Scientist: The target is snaclec EMS16 subunit beta-like from Doryrhamphus excisus, possibly a single domain of it: MKDNGVCCPEGWTQLNDRCYIVQSDRRNFSDAESICNIIGGNLASIRDAVENVVVFQLAQSENEIPAWIGLHNAFDDGMLFWTDGTVFDFSALVDPFSPGASCAVMGTAFWSAQSCGLELPFVCLRESSCYKK

The starting antibody Fv, with its heavy chain (HC) and light chain (LC) each numbered sequentially, is: VH: QVQLKESGPGLVAPSQSLSITCTVSGFPLSNYAVNWVRQPPGKGLEWLGMIALMGFTAYNSALKSRLSISKDNSKSQVFLKMNSLHTDDTARYYCARLQKYSMKYWGQGTTLTVSS VL: DIQMTQSPASLSASVGETVTITCRASGNVYIYLAWYQQKQGKSPQLLVYYASDLADGVPSRFSGSGSGTQYSLKINSLQPEDFGSYYCQHSFDGSWTFGGGTKLEIK

A model of the two together, with the target as the first chain:
């Protein structure tokens, strides 16, 4: 359902109930998350194949690949979480997480584990103000 | 040690379906993506598709309508199914474990002959 | 889909020579490019991943290079065990296509 108001902030790309923006600054994972929080969102979570394609194409079109997304092994216990609290039930991960590689990178349309200290561009996500469930 | 082994029917008639099983050992299938690759006699390698850790699949776009990849983590098995076989599908079929966007560990391959 | 054009299709060389095999991608594959060696009757073996990183156990006479759409595998001081077929593959987008292969034969 569409409203006549502004659905995403200027410069953000809308898909359904979500807004995305690529950040070209190169930051480690925690700093990237903090920057996304400051602009009202989180590192991007991805719920399905459609969101995955859109986020990938957006980062690719900005020539900001590889990029951080919000998946990580927060407690080093093998459990994976999105920083925004979205349920982790869709995954395009093709490399396992391991000690020293606990944060997820979108390097292609697939994801891999990487050192959380690596400085990369990143994708932020926030909720669209116009979308109705 | 990491091992992958393909098993299949060997000989199949045209128009029928192929089912090949990749049985893996030495790693949990829930933690690694597995690729399928084939090689017709005397020809090059052709990527068929893969299944990622949690079941996401991708396929060679030219073959996508005829391919299905699935797995059973508890049995350590990955399955390749291909419908509507042609004689051009005669090849050696490999499964391989993905790591760092590449395939270090390969099965020995199994030969499929499609002939009437 | 991104197509990989591998050249040459065949190459004859002597032990001790240095050879270079190239792959050209129809679109940017960044670092997502691998090289494989296949000896007759055997499964492929990984040589290089991420365009330039040697896989474990691969001799240092092998090296990969390139970015964007141009990639190369260089083999310094060929040894008898290096003869066989070589393939590049991208793992970036769409279908993860292989190059057509290069058959390296003893001269």

Colleague: All structures and effects on binding here are computed predictions that no experiment has checked.

Scientist: What does HC Tyr101Glu do to the starting design?

Colleague: It causes a large predicted loss. The tyrosine lies against target Val94, Thr108 and Ser112 and hydrogen-bonds to the backbone of target Phe110. The variant cannot be placed reliably on the target, so I can only infer that a charged side chain substitutes badly for that ring.

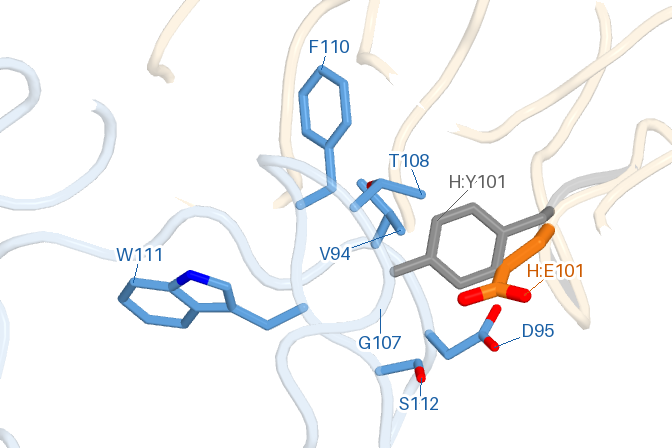
HC Tyr101Glu is overlaid on the earlier pose, with the old side chain gray, the new one orange, and target residues including Val94, Thr108 and Phe110 blue. Here and below, any dashes link polar atoms that lie close in one sampled model; a bond that most other predictions lack is treated as absent in the text.

Scientist: And the shorter acid, HC Tyr101Asp?

Colleague: That also scores far below the start, again without a trustworthy pose. Both acids remove a broad aromatic surface and add a charge that is costly to bury, and either change could be responsible. The starting design remains our template.

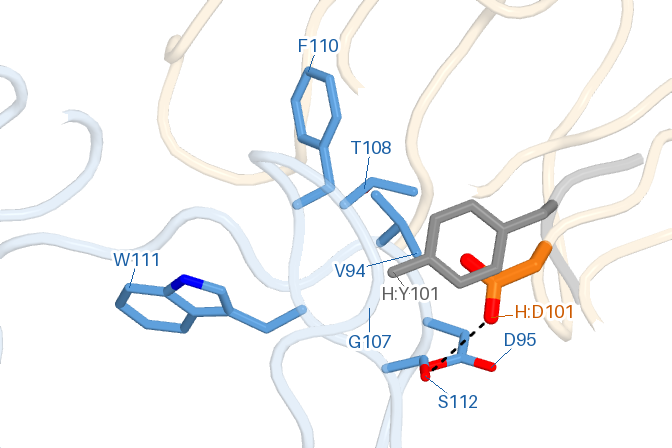
HC Tyr101Asp is shown with target Val94, Thr108, Phe110 and Ser112.

Scientist: How does HC Phe56Asn fare?

Colleague: It scores about level, so the template stays. In the second HC loop, phenylalanine touches target Phe90, Ala92 and Phe110, whereas asparagine hydrogen-bonds to the backbone of target Ser91. The polar bond may offset the lost packing.

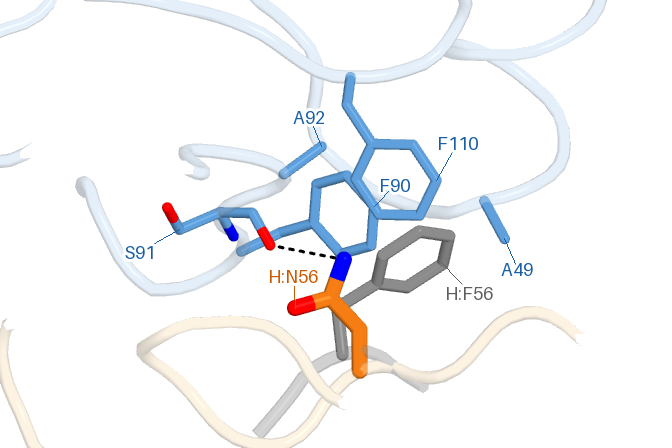
HC Phe56Asn appears beside target Phe90, Ser91, Ala92 and Phe110.

Scientist: What about LC Tyr30Asn?

Colleague: The modelled interface improves, and this becomes the template. This position in the first LC loop trades a hydrogen bond to target Asn63 for one to the backbone of target Ile65, which a short amide may be well placed to reach.

Distant contacts shift too, so the cause may not be purely local. HC Asn31 replaces HC Tyr32 against target Pro96, HC Leu53 exchanges target Leu93 for Asp95 and Pro96, and HC Lys100 loses its backbone hydrogen bond to target Asp95.

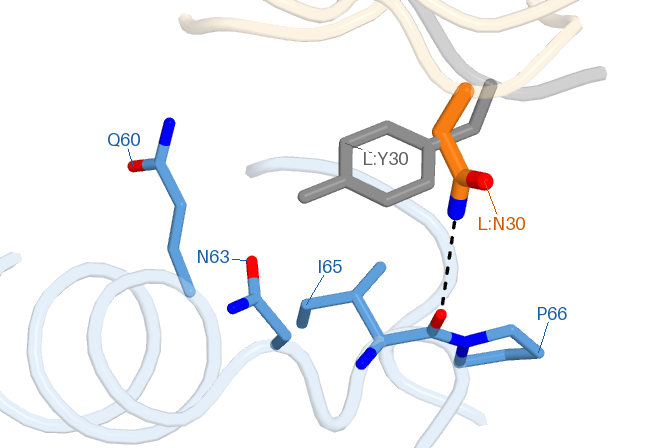
LC Tyr30Asn is drawn with target Gln60, Asn63, Ile65 and Pro96's fellow loop residue Pro66.

Scientist: On that template, what does HC Asn31Asp do?

Colleague: Predicted binding is essentially unchanged, and the replacement is not kept. Both residues rest on target Pro96, while HC Leu53 regains target Leu93. This spot in the first HC loop seems to tolerate a charge on a similarly shaped side chain.

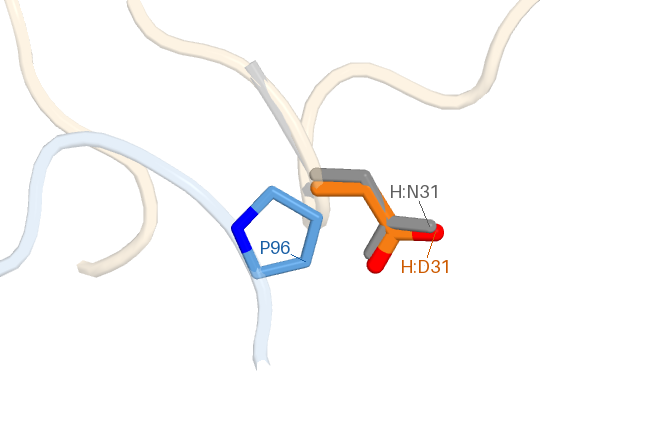
HC Asn31Asp is shown next to target Pro96.

Scientist: And nearby, HC Ala33Asn?

Colleague: It is expected to hurt, so alanine stays. Either residue touches target Val94. Hydrogen bonds to target Ser112 and Thr108 appear elsewhere, but HC Asn31 loses target Pro96. Perhaps a larger, polar amide sits badly against valine, and the added bonds do not make up for it.

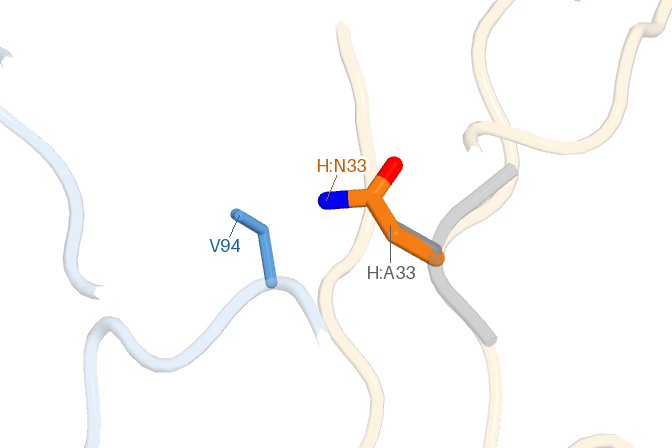
HC Ala33Asn is shown with target Val94.

Scientist: What happens with LC Asn30Trp?

Colleague: It makes a far poorer predicted binder. The template's asparagine bonds to the backbone of target Ile65, while the variant has no dependable pose. Since tyrosine is accommodated here, the trouble may be tryptophan's still larger ring system.

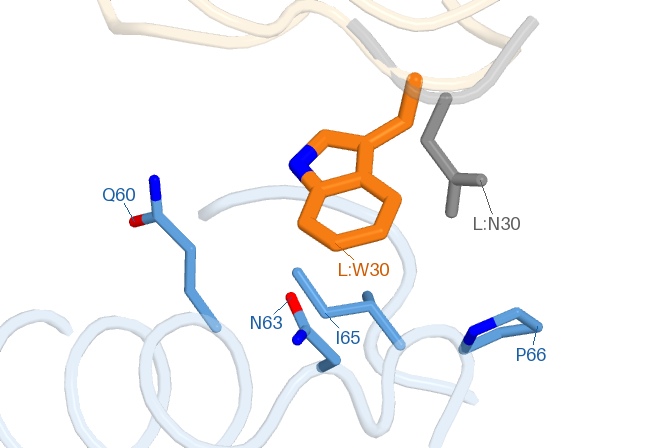
LC Asn30Trp appears with target Gln60, Asn63, Ile65 and Pro66.

Scientist: This round combines HC Asn31Thr + LC Asn30Ser + LC Tyr32Ile. How does it compare?

Colleague: It scores below the template. HC Thr31 still touches target Pro96, but LC Ser30 meets target Ile65 without the backbone hydrogen bond. LC Ile32 contacts target Pro66 and Gly107, giving up tyrosine's bond to the Gly107 backbone and its contact with target Thr108.

HC contacts also rearrange along target Val94 to Pro96, and HC Met54 leaves target Phe88. The lost LC bonds are a plausible cause, though no replacement is isolated.

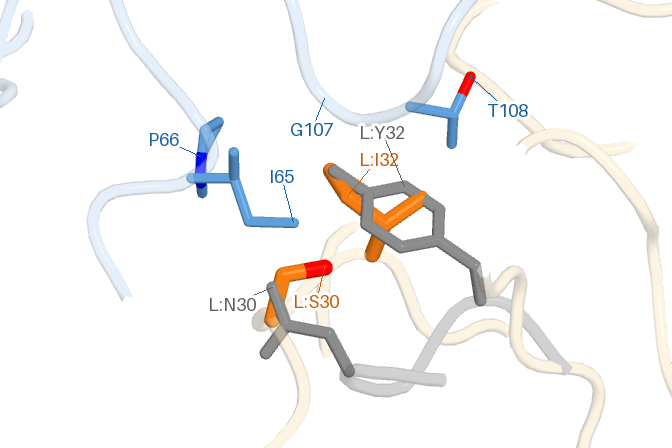
LC Tyr32Ile + LC Asn30Ser are drawn with target Ile65, Pro66, Gly107 and Thr108.

Scientist: And HC Asn31Glu + LC Tyr32Leu + LC Phe92Ser?

Colleague: The modelled interface deteriorates. HC Glu31 keeps target Pro96, while LC Leu32 retains only packing against target Gly107. In the third LC loop, Phe92 covers target Phe56, Gln60, Ile65 and Thr108 and shares a backbone hydrogen bond with target Ala109, whereas serine merely grazes that area. The HC contacts shift as in the previous round. Removing two aromatic rings probably costs useful packing, but their effects cannot be separated.

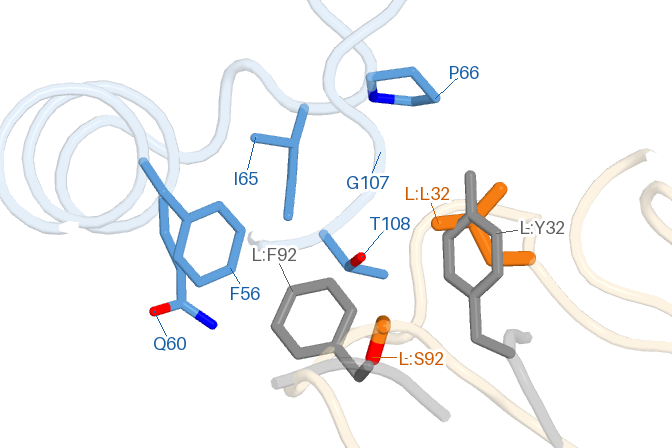
LC Phe92Ser + LC Tyr32Leu appear with target Phe56, Gln60, Ile65, Gly107 and Thr108.

Scientist: What does LC Tyr32Phe do alone?

Colleague: The predicted loss is large. Phenylalanine still lies against target Gly107 and Thr108, but lacks the hydroxyl that bonds to the Gly107 backbone. Extra HC contacts with target Leu93 and Phe110 do not compensate. This suggests that the hydroxyl matters in this template, consistent with both combinations that remove it.

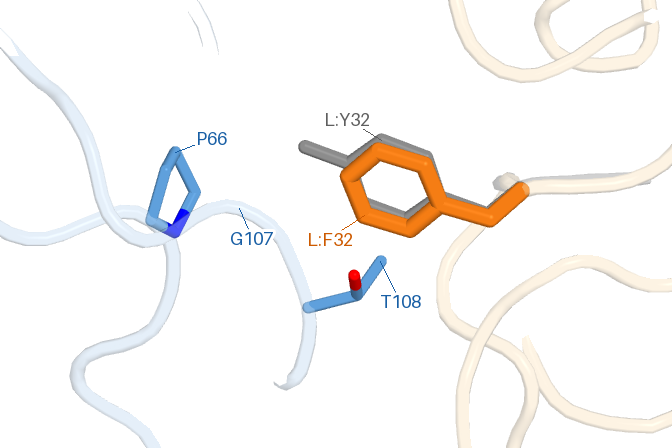
LC Tyr32Phe is shown beside target Pro66, Gly107 and Thr108.

Scientist: How about HC Leu53Glu?

Colleague: It scores far below the template. Leucine, in the second HC loop, spans target Val94, Asp95 and Pro96, while glutamate touches only target Leu93. Hydrogen bonds to target Asp95 and Ser112 form elsewhere without rescuing it. Lost nonpolar packing and repulsion from target Asp95 are both plausible causes.

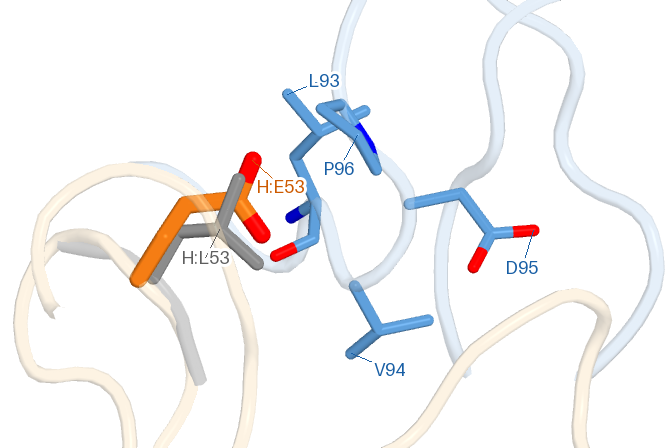
HC Leu53Glu is drawn with target Leu93, Val94, Asp95 and Pro96.

Scientist: What comes of HC Tyr32Arg + HC Phe56Leu + LC Phe92Tyr?

Colleague: Together they give a predicted gain, and all three enter the template. HC Arg32 reaches target Pro96, where the tyrosine has no lasting contact. HC Leu56 preserves packing with target Phe90, Ala92 and Phe110. LC Tyr92 keeps target Phe56 and Gln60 but loses target Ile65, Thr108 and the backbone bond to Ala109.

Elsewhere, HC Ala52, HC Leu53 and LC Asp93 pick up target Phe110, Leu93 and Phe56, respectively. Arginine's positive charge may suit nearby target Asp95, but the credit belongs to the set.

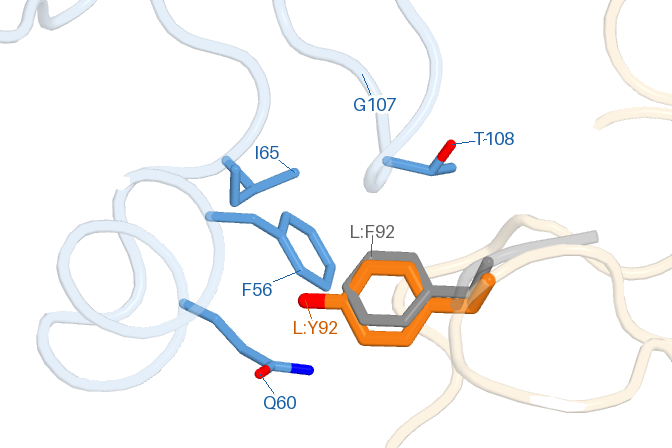
LC Phe92Tyr appears with target Phe56, Gln60, Ile65 and Thr108.

Scientist: And HC Ala52Ile + HC Leu98Ile + LC Asp93Leu?

Colleague: That is expected to hurt badly, so none is kept. In the template, HC Ala52 touches target Phe110, HC Leu98 touches target Val94, and LC Asp93 meets target Phe56 and hydrogen-bonds to target Gln60. The variant's placement is too uncertain to yield contacts. Isoleucine's branching near the backbone might crowd the HC loops, and leucine cannot make side-chain hydrogen bonds, but the cause is unresolved.

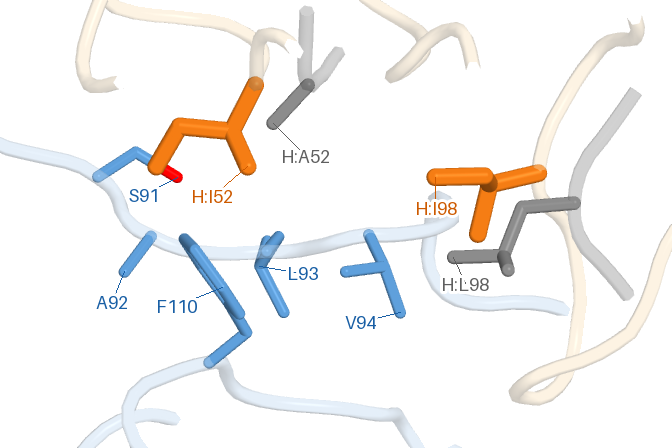
HC Ala52Ile + HC Leu98Ile are shown with target Ala92, Val94 and Phe110.

Scientist: What about HC Ala52Leu?

Colleague: It is a better predicted binder and becomes the template. Alanine reaches only target Phe110, whereas leucine also reaches target Ala92 and Val94, apparently filling nonpolar space between them. HC Lys100 and HC Tyr101 gain hydrogen bonds to target Asp95 and Thr108, respectively, and LC Tyr92 gains contact with that threonine. Meanwhile HC Ala33, Leu53 and Leu56 release target Val94, Leu93 and Phe110, respectively.

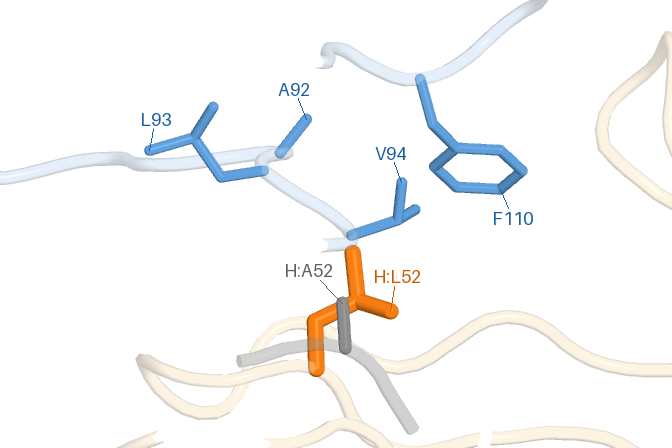
HC Ala52Leu is drawn with target Ala92, Leu93, Val94 and Phe110.

Scientist: Which design comes out best overall?

Colleague: The one carrying HC Tyr32Arg + HC Ala52Leu + HC Phe56Leu + LC Tyr30Asn + LC Phe92Tyr. It scores far above the start, and its interface is modelled with confidence.

Its sequence is: VH: QVQLKESGPGLVAPSQSLSITCTVSGFPLSNRAVNWVRQPPGKGLEWLGMILLMGLTAYNSALKSRLSISKDNSKSQVFLKMNSLHTDDTARYYCARLQKYSMKYWGQGTTLTVSS VL: DIQMTQSPASLSASVGETVTITCRASGNVNIYLAWYQQKQGKSPQLLVYYASDLADGVPSRFSGSGSGTQYSLKINSLQPEDFGSYYCQHSYDGSWTFGGGTKLEIK

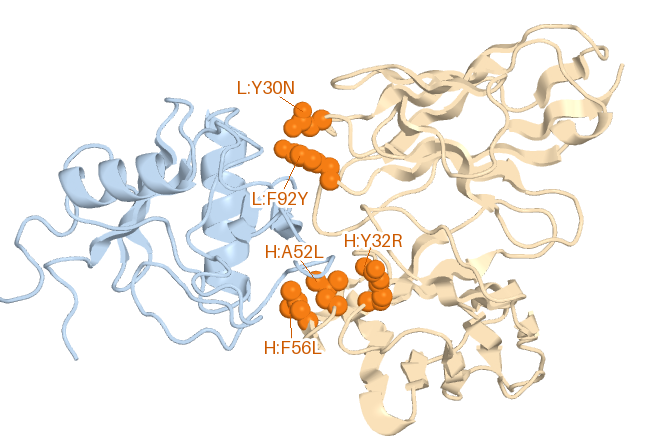
The whole final complex shows the target in pale blue and the binder in pale orange, with side chains that differ from the start as orange spheres.

Scientist: So what does this target want from a binder?

Colleague: The predictions favor nonpolar coverage of target Ala92, Val94, Pro96 and Phe110, supplied largely by leucines at HC 52, 53, 56 and 98, with HC Tyr101 against target Val94 and Thr108. Alongside that patch, HC Arg32 forms a salt bridge with target Asp95 in the final model.

On the LC, they favor a small amide at 30 for the backbone of target Ile65, and probably an aromatic ring at 92 against target Phe56. Tyrosine is preferred at LC 32, over target Gly107 and Thr108, although its hydrogen bond is not evident in the final model.

HC 31 and HC 56 tolerate some variation. The predictions argue against acids at HC 53 or HC 101, asparagine in place of HC Ala33, tryptophan at LC 30, and removing the hydroxyl of LC Tyr32.